The target is the viral A-type inclusion protein from Spirosoma, possibly just one domain of it.

Target (residues written without a prefix): MRTILLLGLVPSLIACSGKSDADKPLLDEAARYHTEATAVQEQLEPLIDQIDSVRTLLVKKTSPAAKRTTQSLDSLKTAFEEWEENLVEVPGMKHEHHEHGTGEHHHHHANNNDTKDLPAIQMRDLQREFLTNIKQISVQTRQALDRAKNVQ

Starting antibody Fv (heavy chain H:, light chain L:, each numbered sequentially): VH: QVQLVQSGAEVKKPGASVKVSCKASGYDFDFSALNWVRQATGQGLEWMGGMNLLLGKIGYAQKFQGRVTMTTNTAISTAYMELSSLRSEDTAVYYCVRPLTPSELESSSGGLDPWGQGTLVTVSS VL: QSVLTQPPSASGTPGQRVTISCSGSSSNFGLYYVSWYQQLPGTAPKLLIYSNNERLSGVPDRFSGSKSGTSASLAIGGLQSEDEADYYCAARDIVDQVDTVFGGGTRLTVL

Folding the sequences together gives this model.
């Protein structure tokens, strides 16, 4: 009389995220842009941290070039902080598993931006723009710090 | 004190061009943004375009694309808006305006302050 | 043309609270910060509210802004006769793009 052997086929299916298949290539691009942008942010942060000490030396000088360079450094620090505040998450993106970074530089914005309903193509374009902007801030910060070394 | 001072009123014929200037003082123009907004008599505000010199970006409203050019001379802290192929419906007050700088805010940017005094451009047929 | 829709007029009596709406496109409104401007006849617009709900220094606290979903609002409490003006919303990109859109404006009458 019947013994029902349940052959347990464990489904070897890789669980997809809850995203549509058409969106996945675009959200993968968005995630790559986001990761690259945060890498630039991390490399830039120690340069932004130098601005306060550099401007302390510059404000002792009276030349128009010293004044312009001081104003530029202040603008770049604020632009970096605004960039950090406005950065948004990519839907379905996983965080790093082994993040040991701690400190006051994790001044993460609250997620005040209601962007989770964005079409995937707009999310990709948004994250690309964040990357473009932080790269430009990085270039301008390095140039302003170099100018500060040469101002008499 | 932050100020934007514009060039004086202009009268033009249809088909001509106009170039309005906007001289900035009291802040870092070299790493700033500037916008141009117009208003015809009895009408609403119309964004024409803007630039962000820190990020190296220029944007024009689609309506003006191909007719408007926005430039700067950073040595004299001056912005320019040139509108070509003028028509009678281009008669308006033209404003330069900047967003609040990041140093004036602790959080997100978003507001346009200050405004220039405006430049009346009259296009008479 | 404007992608922000405002009622063309609003009215109230002194002491009342009046709200002025500003409606955007549904899918991308979250990419923008909303600001509000007051324009008195013959003058340049003046900034009242930025970053959705932040008052500019010197603006009375009876002015307040909010943003929810695809819509934003300016509220004027304790309405006064000097509040009679044109009011504009504007939306600006959160990524420091230069793109800006104005609403069509609302003429507020104080009865």
């Amino acid at each position: 009389m019947r013994t029902i052997l349940l052959l347990g086929l464990v489904p070897s299916l890789i669980a997809c995220s809850g995203k549509s298949d058409a969106d996945k290539p675009l959200l993968d691009e968005a995630a790559r842009y986001h990761t690259e942008a945060t890498a630039v942010q991390e490399q830039l942060e120690p340069l932004i941290d130098q601005i306060d000490s550099v401007r302390t030396l510059l404000v002792k000088k009276t030349s128009p070039a010293a004044k312009r360079t001081t104003q530029s450094l202040d603008s770049l620090k604020t632009a970096f902080e605004e960039w950090e505040e406005n950065l948004v998450e990519v839907p379905g993106m996983k965080h790093e598993h082994h993040e040991h970074g701690t400190g006051e530089h994790h001044h993460h914005h609250a997620n005040n931006n209601d962007t989770k309903d964005l079409p995937a193509i707009q999310m990709r374009d948004l994250q690309r723009e964040f990357l473009t902007n932080i790269k430009q801030i990085s270039v301008q910060t390095r140039q302003a710090l170099d100018r500060a070394k040469n101002v008499q | 004190q932050v100020q934007l001072v514009q060039s004086g009123a202009e009268v033009k014929k249809p088909g001509a061009s106009v170039k309005v200037s906007c001289k900035a003082s009291g802040y870092d123009f070299d790493f700033s943004a500037l916008n141009w907004v117009r208003q015809a008599t009895g009408q609403g505000l119309e964004w024409m375009g803007g630039m962000n010199l820190l990020l190296g970006k220029i944007g024009y409203a689609q309506k003006f694309q191909g007719r408007v050019t926005m430039t700067t001379n950073t040595a004299i802290s001056t912005a320019y808006m040139e509108l070509s192929s003028l028509r009678s419906e281009d008669t308006a007050v033209y404003y330069c305006v900047r967003p609040l700088t990041p140093s004036e805010l602790e959080s997100s940017s978003g507001g346009l302050d200050p405004w220039g005094q405006g430049t009346l451009v009259t296009v008479s047929s | 043309q404007s992608v922000l829709t405002q009622p063309p007029s609003a009215s109230g009596t002194p002491g009342q609270r009046v709200t002025i709406s500003c409606s955007g496109s549904s899918s991308n409104f979250g990419l923008y910060y909303v600001s509000w401007y007051q324009q008195l006849p013959g003058t340049a617009p003046k900034l009242l509210i930025y970053s959705n709900n932040e008052r500019l220094s010197g603006v009375p606290d009876r002015f307040s802004g909010s943003k929810s979903g695809t819509s934003a609002s300016l509220a004027i409490g304790g309405l006064q006769s000097e509040d009679e003006a044109d009011y504009y919303c504007a939306a600006r990109d959160i990524v420091d793009q230069v793109d800006t859109v104005f609403g069509g404006g609302t003429r507020l009458t104080v009865l």

All structures and outcomes here are computed predictions, with no experimental check.

## Mutant 1

H:Pro102→Tyr + L:Leu31→Ile improves predicted binding over the starting design. In CDR-H3, proline reached only Thr78. Tyrosine also lies against Glu81, Glu82 and Glu85 and hydrogen-bonds to Glu85, as suits a long ring tipped with a hydroxyl. In CDR-L1, isoleucine keeps Leu126 but lets go of Leu118, while L:Ile94 gains packing on Asn86 and Phe130. Neither replacement can be credited alone, and the pair becomes the template.

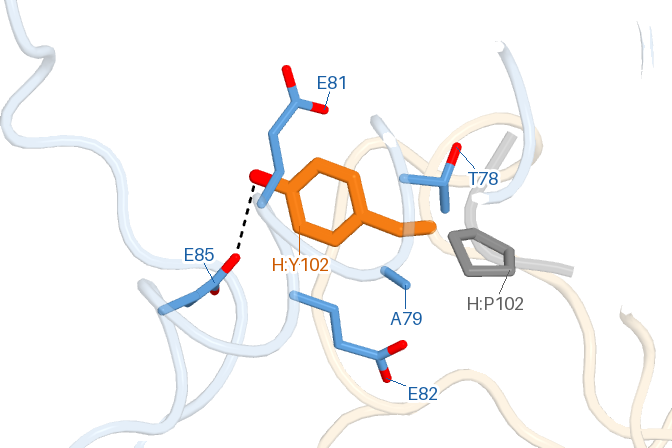
H:Pro102→Tyr with Thr78, Glu81, Glu82 and Glu85, showing the old side chain in gray, the new in orange and target residues in blue. In every panel, a dashed line is a polar contact in that particular model; only those that persist from model to model count as bonds in the text.

## Mutant 2

H:Glu106→Phe + L:Val95→Ile is computed to be strongly unfavorable. L:Val95, in CDR-L3, sat against Leu126, Glu129 and Phe130, with a backbone hydrogen bond to Asn133. The antibody now shifts, leaving isoleucine just grazing Gln122, and H:Phe106 finds no lasting partner. The valine's site may be short of room, though either replacement could be responsible. The template stays.

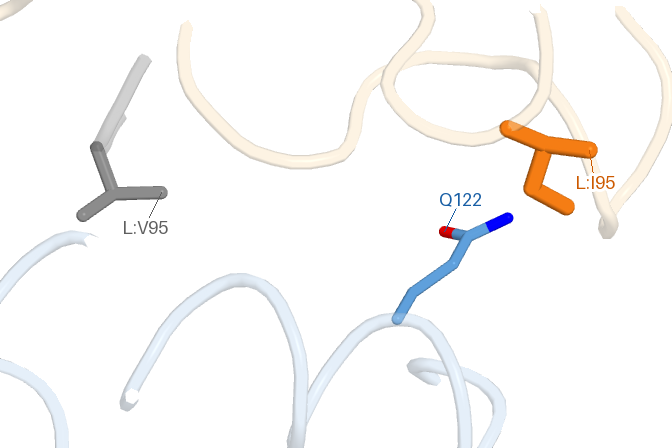
L:Val95→Ile near Gln122, with the old binder overlaid on the new pose.

## Mutant 3

With H:Leu54→Gly + H:Thr101→Gly, predicted binding is sharply reduced. No reliable binding mode emerges. H:Leu54, in CDR-H2, covered Leu76 and Ala79, whereas H:Thr101 had no stable contact. Glycine removes that hydrophobic cover, and the two glycines may also loosen their loops.

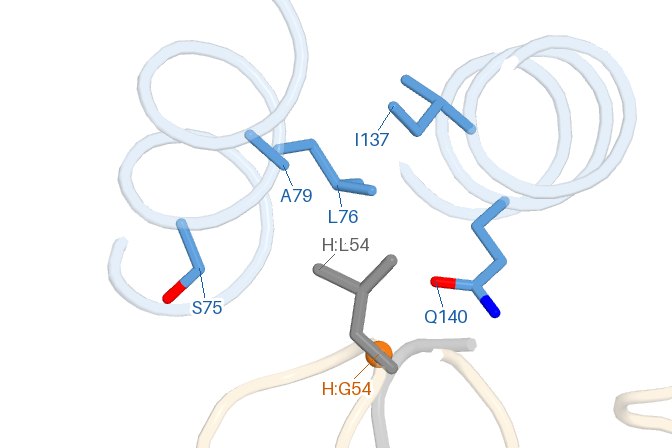
H:Leu54→Gly with Ser75, Leu76, Ala79, Ile137 and Gln140.

## Mutant 4

H:Ser103→Pro alone greatly reduces predicted binding. Serine rested on Thr78, but proline only brushes Lys135 in a displaced complex, and H:Leu54, H:Leu55 and H:Tyr102 each lose a contact. Proline restricts the backbone and lacks an amide hydrogen, so it probably disturbs the shape of CDR-H3.

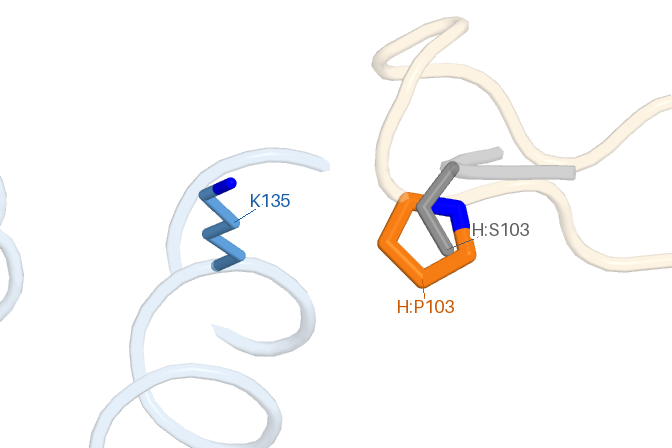
H:Ser103→Pro near Lys135, with the old binder superposed on the new pose.

## Mutant 5

H:Asp28→Ser + H:Leu54→Phe is computed to be highly unfavorable. The antibody cannot be placed with confidence, so there are no new contacts to read. The shorter serine may miss the hydrogen bond that H:Asp28 made to Ser75, and a rigid ring may fit Leu76 and Ala79 less well than leucine.

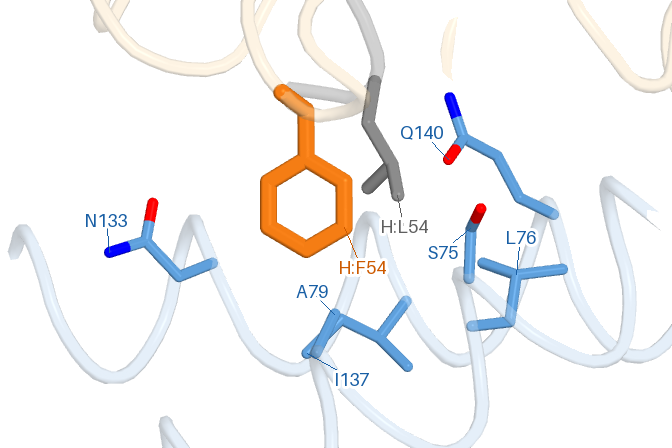
H:Leu54→Phe with Ser75, Leu76, Ala79, Asn133 and Ile137.

## Mutant 6

For H:Leu54→Asp, predicted binding drops steeply. This single replacement is enough to leave the complex without a dependable arrangement. Aspartate is close to leucine in size, so the likely problem is putting a charge against nonpolar Leu76 and Ala79.

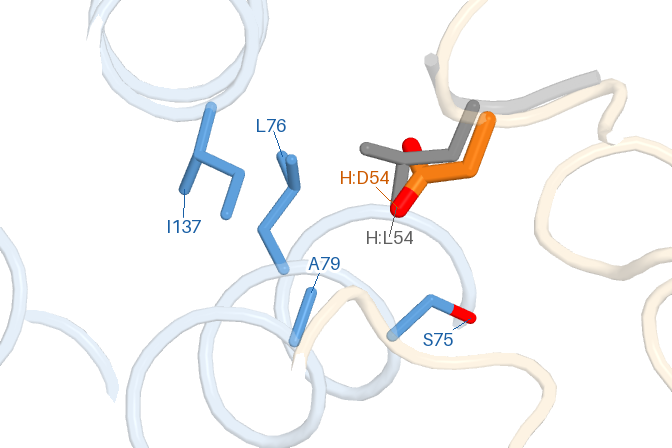
H:Leu54→Asp placed on the template's pose, with Ser75, Leu76, Ala79 and Ile137.

## Mutant 7

L:Val95→Met is computed to be unfavorable. Methionine retains Leu126 and Glu129 but gives up Phe130 and the backbone bond to Asn133. Other light-chain residues pick up Asn113, while L:Ile31 comes off Leu126 and L:Tyr33 stops packing on Asn86. As the isoleucine mutant also hinted, compact valine seems to seat this loop better than a larger side chain.

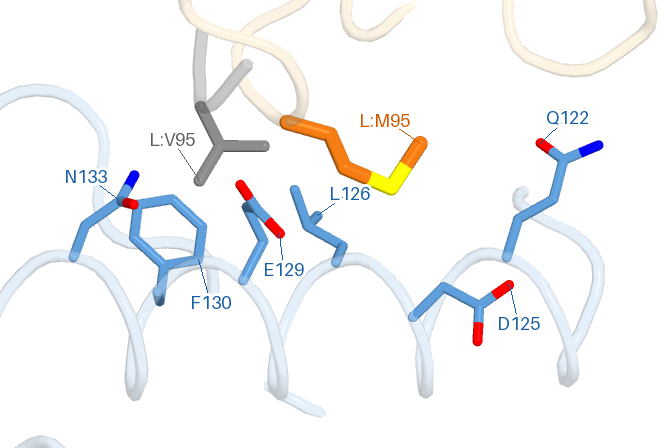
L:Val95→Met with Leu126, Glu129, Phe130 and Asn133.

## Mutant 8

H:Phe31→Trp + H:Ser103→Asp reduces predicted binding by a wide margin. No trustworthy complex results. H:Phe31, in CDR-H1, nestled among Ser72, Ser75, Leu76 and Gln140, where tryptophan may be too bulky. Aspartate in place of the serine on Thr78 could also be repelled by the glutamates along that helix.

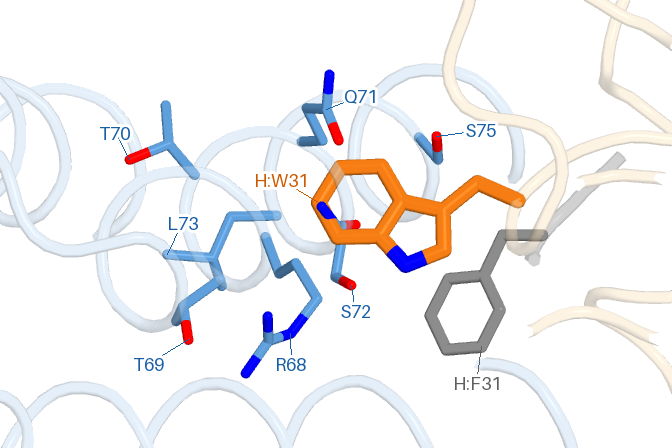
H:Phe31→Trp laid onto the template's pose, with Gln71, Ser72, Leu73 and Ser75.

## Mutant 9

H:Leu54→His + L:Ser27→Arg is computed to be very unfavorable. The binding mode is again uncertain. L:Ser27 only skimmed Asp117 and Pro119, so losing leucine's packing on Leu76 and Ala79 is the likelier cause. That fits the other replacements at H:54, although arginine's effect is not isolated.

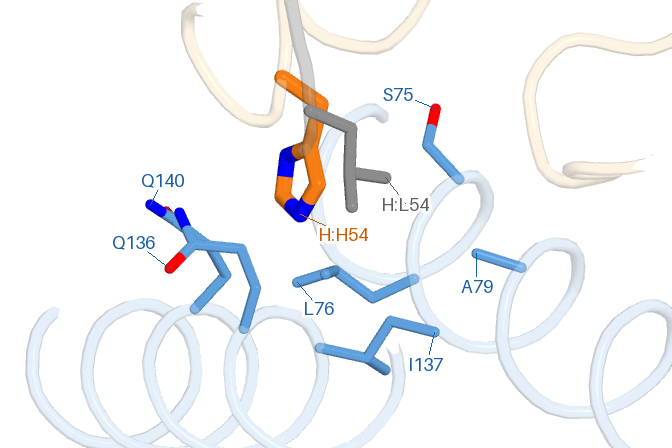
H:Leu54→His on the template's pose, with Leu76, Ala79, Gln136, Ile137 and Gln140.

## Mutant 10

With H:Leu55→Phe, predicted binding is improved. The ring keeps leucine's contacts with Asn133 and Gln136 and adds Ile137, plausibly burying more hydrophobic surface on that helix. Its neighbor H:Leu54 trades Leu76 and Ala79 for Gln140, so those particular leucine contacts are not indispensable. This mutant is the new template.

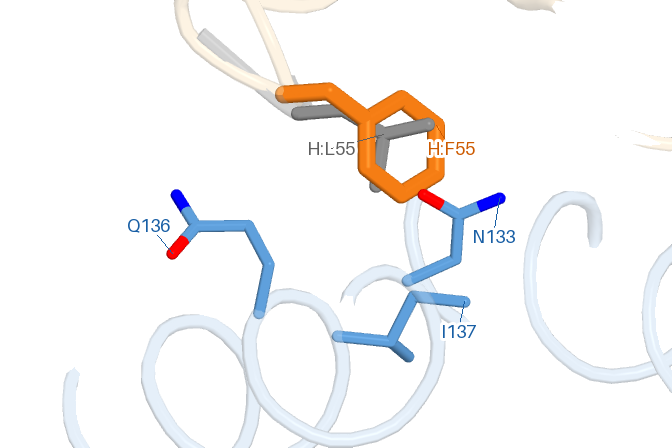
H:Leu55→Phe with Asn133, Gln136 and Ile137.

## Mutant 11

H:Tyr102→Val leaves predicted binding essentially unchanged. Valine touches only Glu82, giving up Thr78, Glu81 and Glu85, hydrogen bond included. The contacts do not explain why this costs so little, but the result cautions against crediting tyrosine's reach for the first improvement. The template keeps tyrosine.

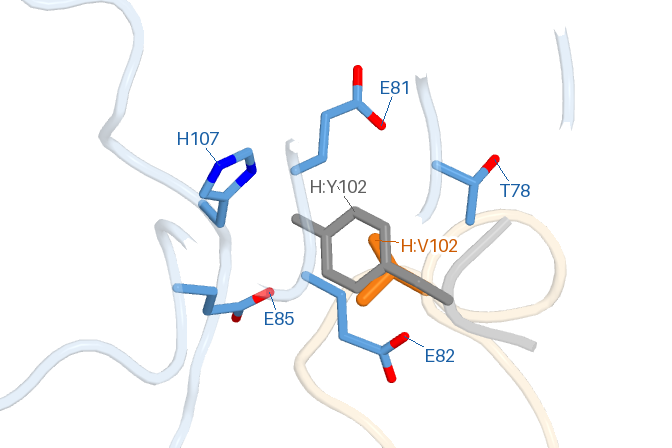
H:Tyr102→Val with Thr78, Glu81, Glu82 and Glu85.

## Mutant 12

L:Gly30→Val lowers predicted binding. Glycine in CDR-L1 formed a backbone-to-backbone hydrogen bond with Asp114, in a target loop. Valine presses against that residue instead, and the antibody moves, breaking heavy-chain contacts with Thr78, Glu85 and Gln140. Having no side chain probably lets the two backbones meet.

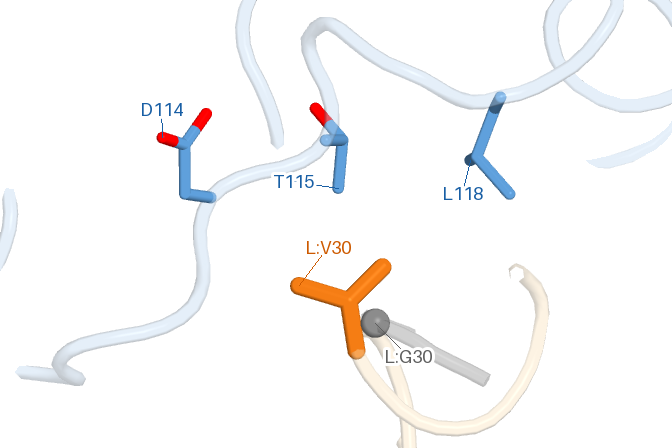
L:Gly30→Val with Asp114, Thr115 and Leu118.

## Mutant 13

H:Tyr102→Met + H:Ser107→Tyr is computed to be heavily unfavorable. Methionine contacts Ala79 and Glu82 in a shifted complex, while H:107 goes from grazing Glu85 to lying on Leu126. H:Leu54, H:Ser103 and H:Ser108 all lose contacts. Since H:102 tolerated valine, the bulky new tyrosine is a reasonable but unproven suspect.

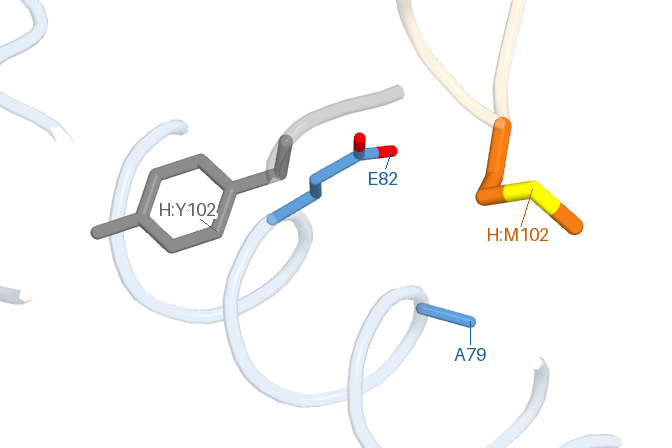
H:Tyr102→Met with Ala79 and Glu82, the old binder overlaid on the new pose.

## Mutant 14

Predicted binding for H:Phe31→Arg + H:Ser103→Asn is greatly reduced. The antibody finds no convincing position. Arginine would bring a charge where phenylalanine lay against Leu76, and asparagine adds bulk beside Thr78. Both positions also changed together in mutant 8, so their effects remain entangled.

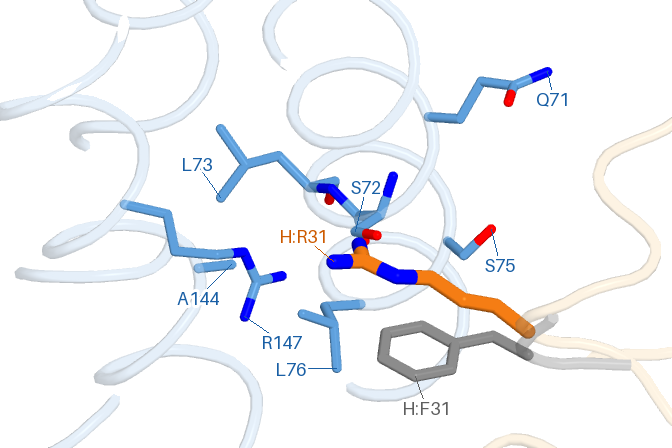
H:Phe31→Arg set on the template's pose, with Ser72, Ser75, Leu76 and Arg147.

## Mutant 15

H:Phe55→Arg + H:Tyr102→Glu causes a large fall in predicted binding. No well-defined complex remains. Arginine removes the ring that covered Ile137, and glutamate would face Glu81, Glu82 and Glu85. Lost packing and charge repulsion are both plausible causes.

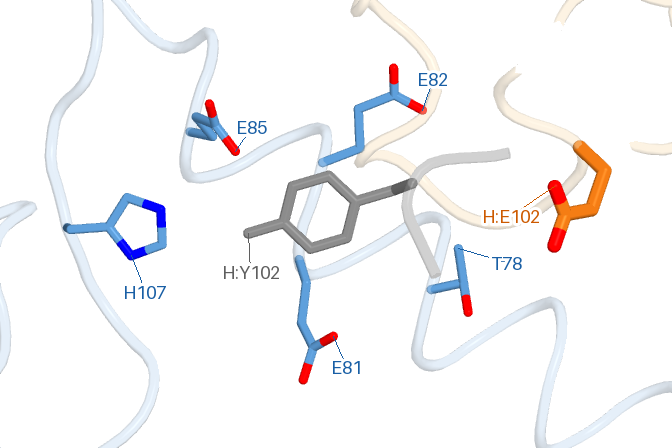
H:Tyr102→Glu laid onto the template's pose, with Thr78, Glu81, Glu82 and Glu85.

## Mutant 16

H:Pro99→Lys + L:Gln97→Ser is computed to be favorable. H:Pro99 made no steady contact, whereas lysine forms a salt bridge with Glu82, complementing the acidic helix. L:97 goes from brushing Asn133 to touching Arg2. The gain comes despite H:Tyr102 losing its packing on Glu85 and H:Ser108 its hydrogen bonds to Glu85 and Asn86. The salt bridge is an appealing explanation, though neither replacement is tested alone. Both enter the template.

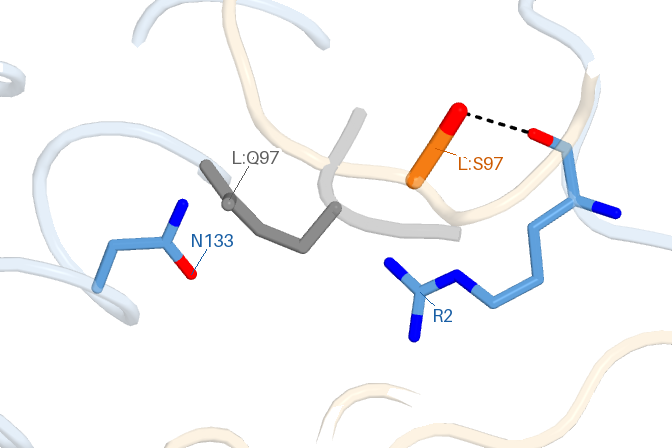
L:Gln97→Ser with Arg2 and Asn133.

## Mutant 17

With L:Ser27→Val + L:Asn52→Tyr, predicted binding is much reduced. The original residues only skirted the target loop, serine at Asp117 to Pro119 and asparagine at Asn112. Neither replacement holds a contact, the antibody shifts, and L:Ile31 leaves Leu126. Such faint original contacts do not account for so large a loss.

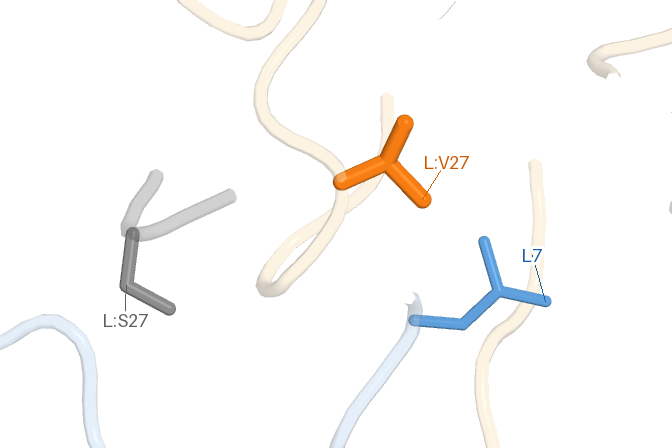
L:Ser27→Val with Leu7, the old binder superposed on the new pose.

## What this target wants

The best design is mutant 16, with predicted binding far better than the start and a confidently modelled interface. It carries H:Leu55→Phe + H:Pro99→Lys + H:Pro102→Tyr + L:Leu31→Ile + L:Gln97→Ser.

Final sequence: VH: QVQLVQSGAEVKKPGASVKVSCKASGYDFDFSALNWVRQATGQGLEWMGGMNLLFGKIGYAQKFQGRVTMTTNTAISTAYMELSSLRSEDTAVYYCVRKLTYSELESSSGGLDPWGQGTLVTVSS VL: QSVLTQPPSASGTPGQRVTISCSGSSSNFGIYYVSWYQQLPGTAPKLLIYSNNERLSGVPDRFSGSKSGTSASLAIGGLQSEDEADYYCAARDIVDSVDTVFGGGTRLTVL

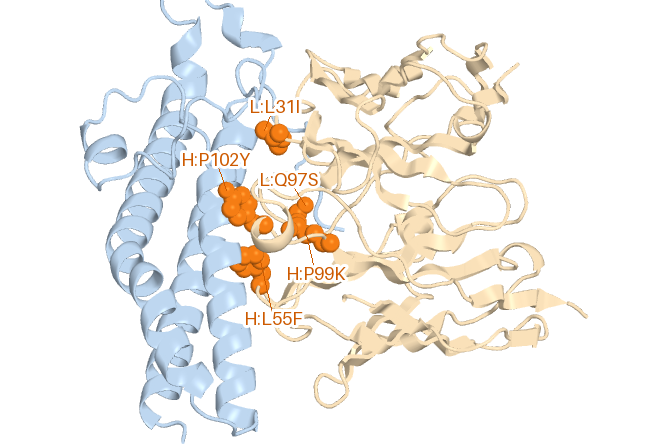
The final complex, with the target pale blue, the binder pale orange and the side chains changed from the start as orange spheres.

The predictions favor well-fitted hydrophobic side chains against the target's helices: H:Phe31 at Leu76, H:Leu54 at Gln140, H:Phe55 at Ile137, and L:Ile94 and compact L:Val95 at Leu126 and Phe130, with L:Ile31 alongside. More bulk helps at H:55, but no mutant enlarging H:31, H:54 or L:95 does well.

On the polar side, the favored design pairs H:Lys99 with Glu82 and H:Lys57 with Glu129, and hydrogen-bonds H:Asp28 to Ser75 and L:Tyr33 to Asn86. H:102 accepts tyrosine or valine, while L:30 prefers glycine for its backbone bond to Asp114.

The clearest things to avoid are aspartate at H:54, proline at H:103, methionine at L:95 and valine at L:30, each computed to be unfavorable alone. Paired replacements also argue, less firmly, against arginine at H:31 or H:55, acidic residues facing Glu81, Glu82 and Glu85, and large aromatics at positions that hardly reach the target.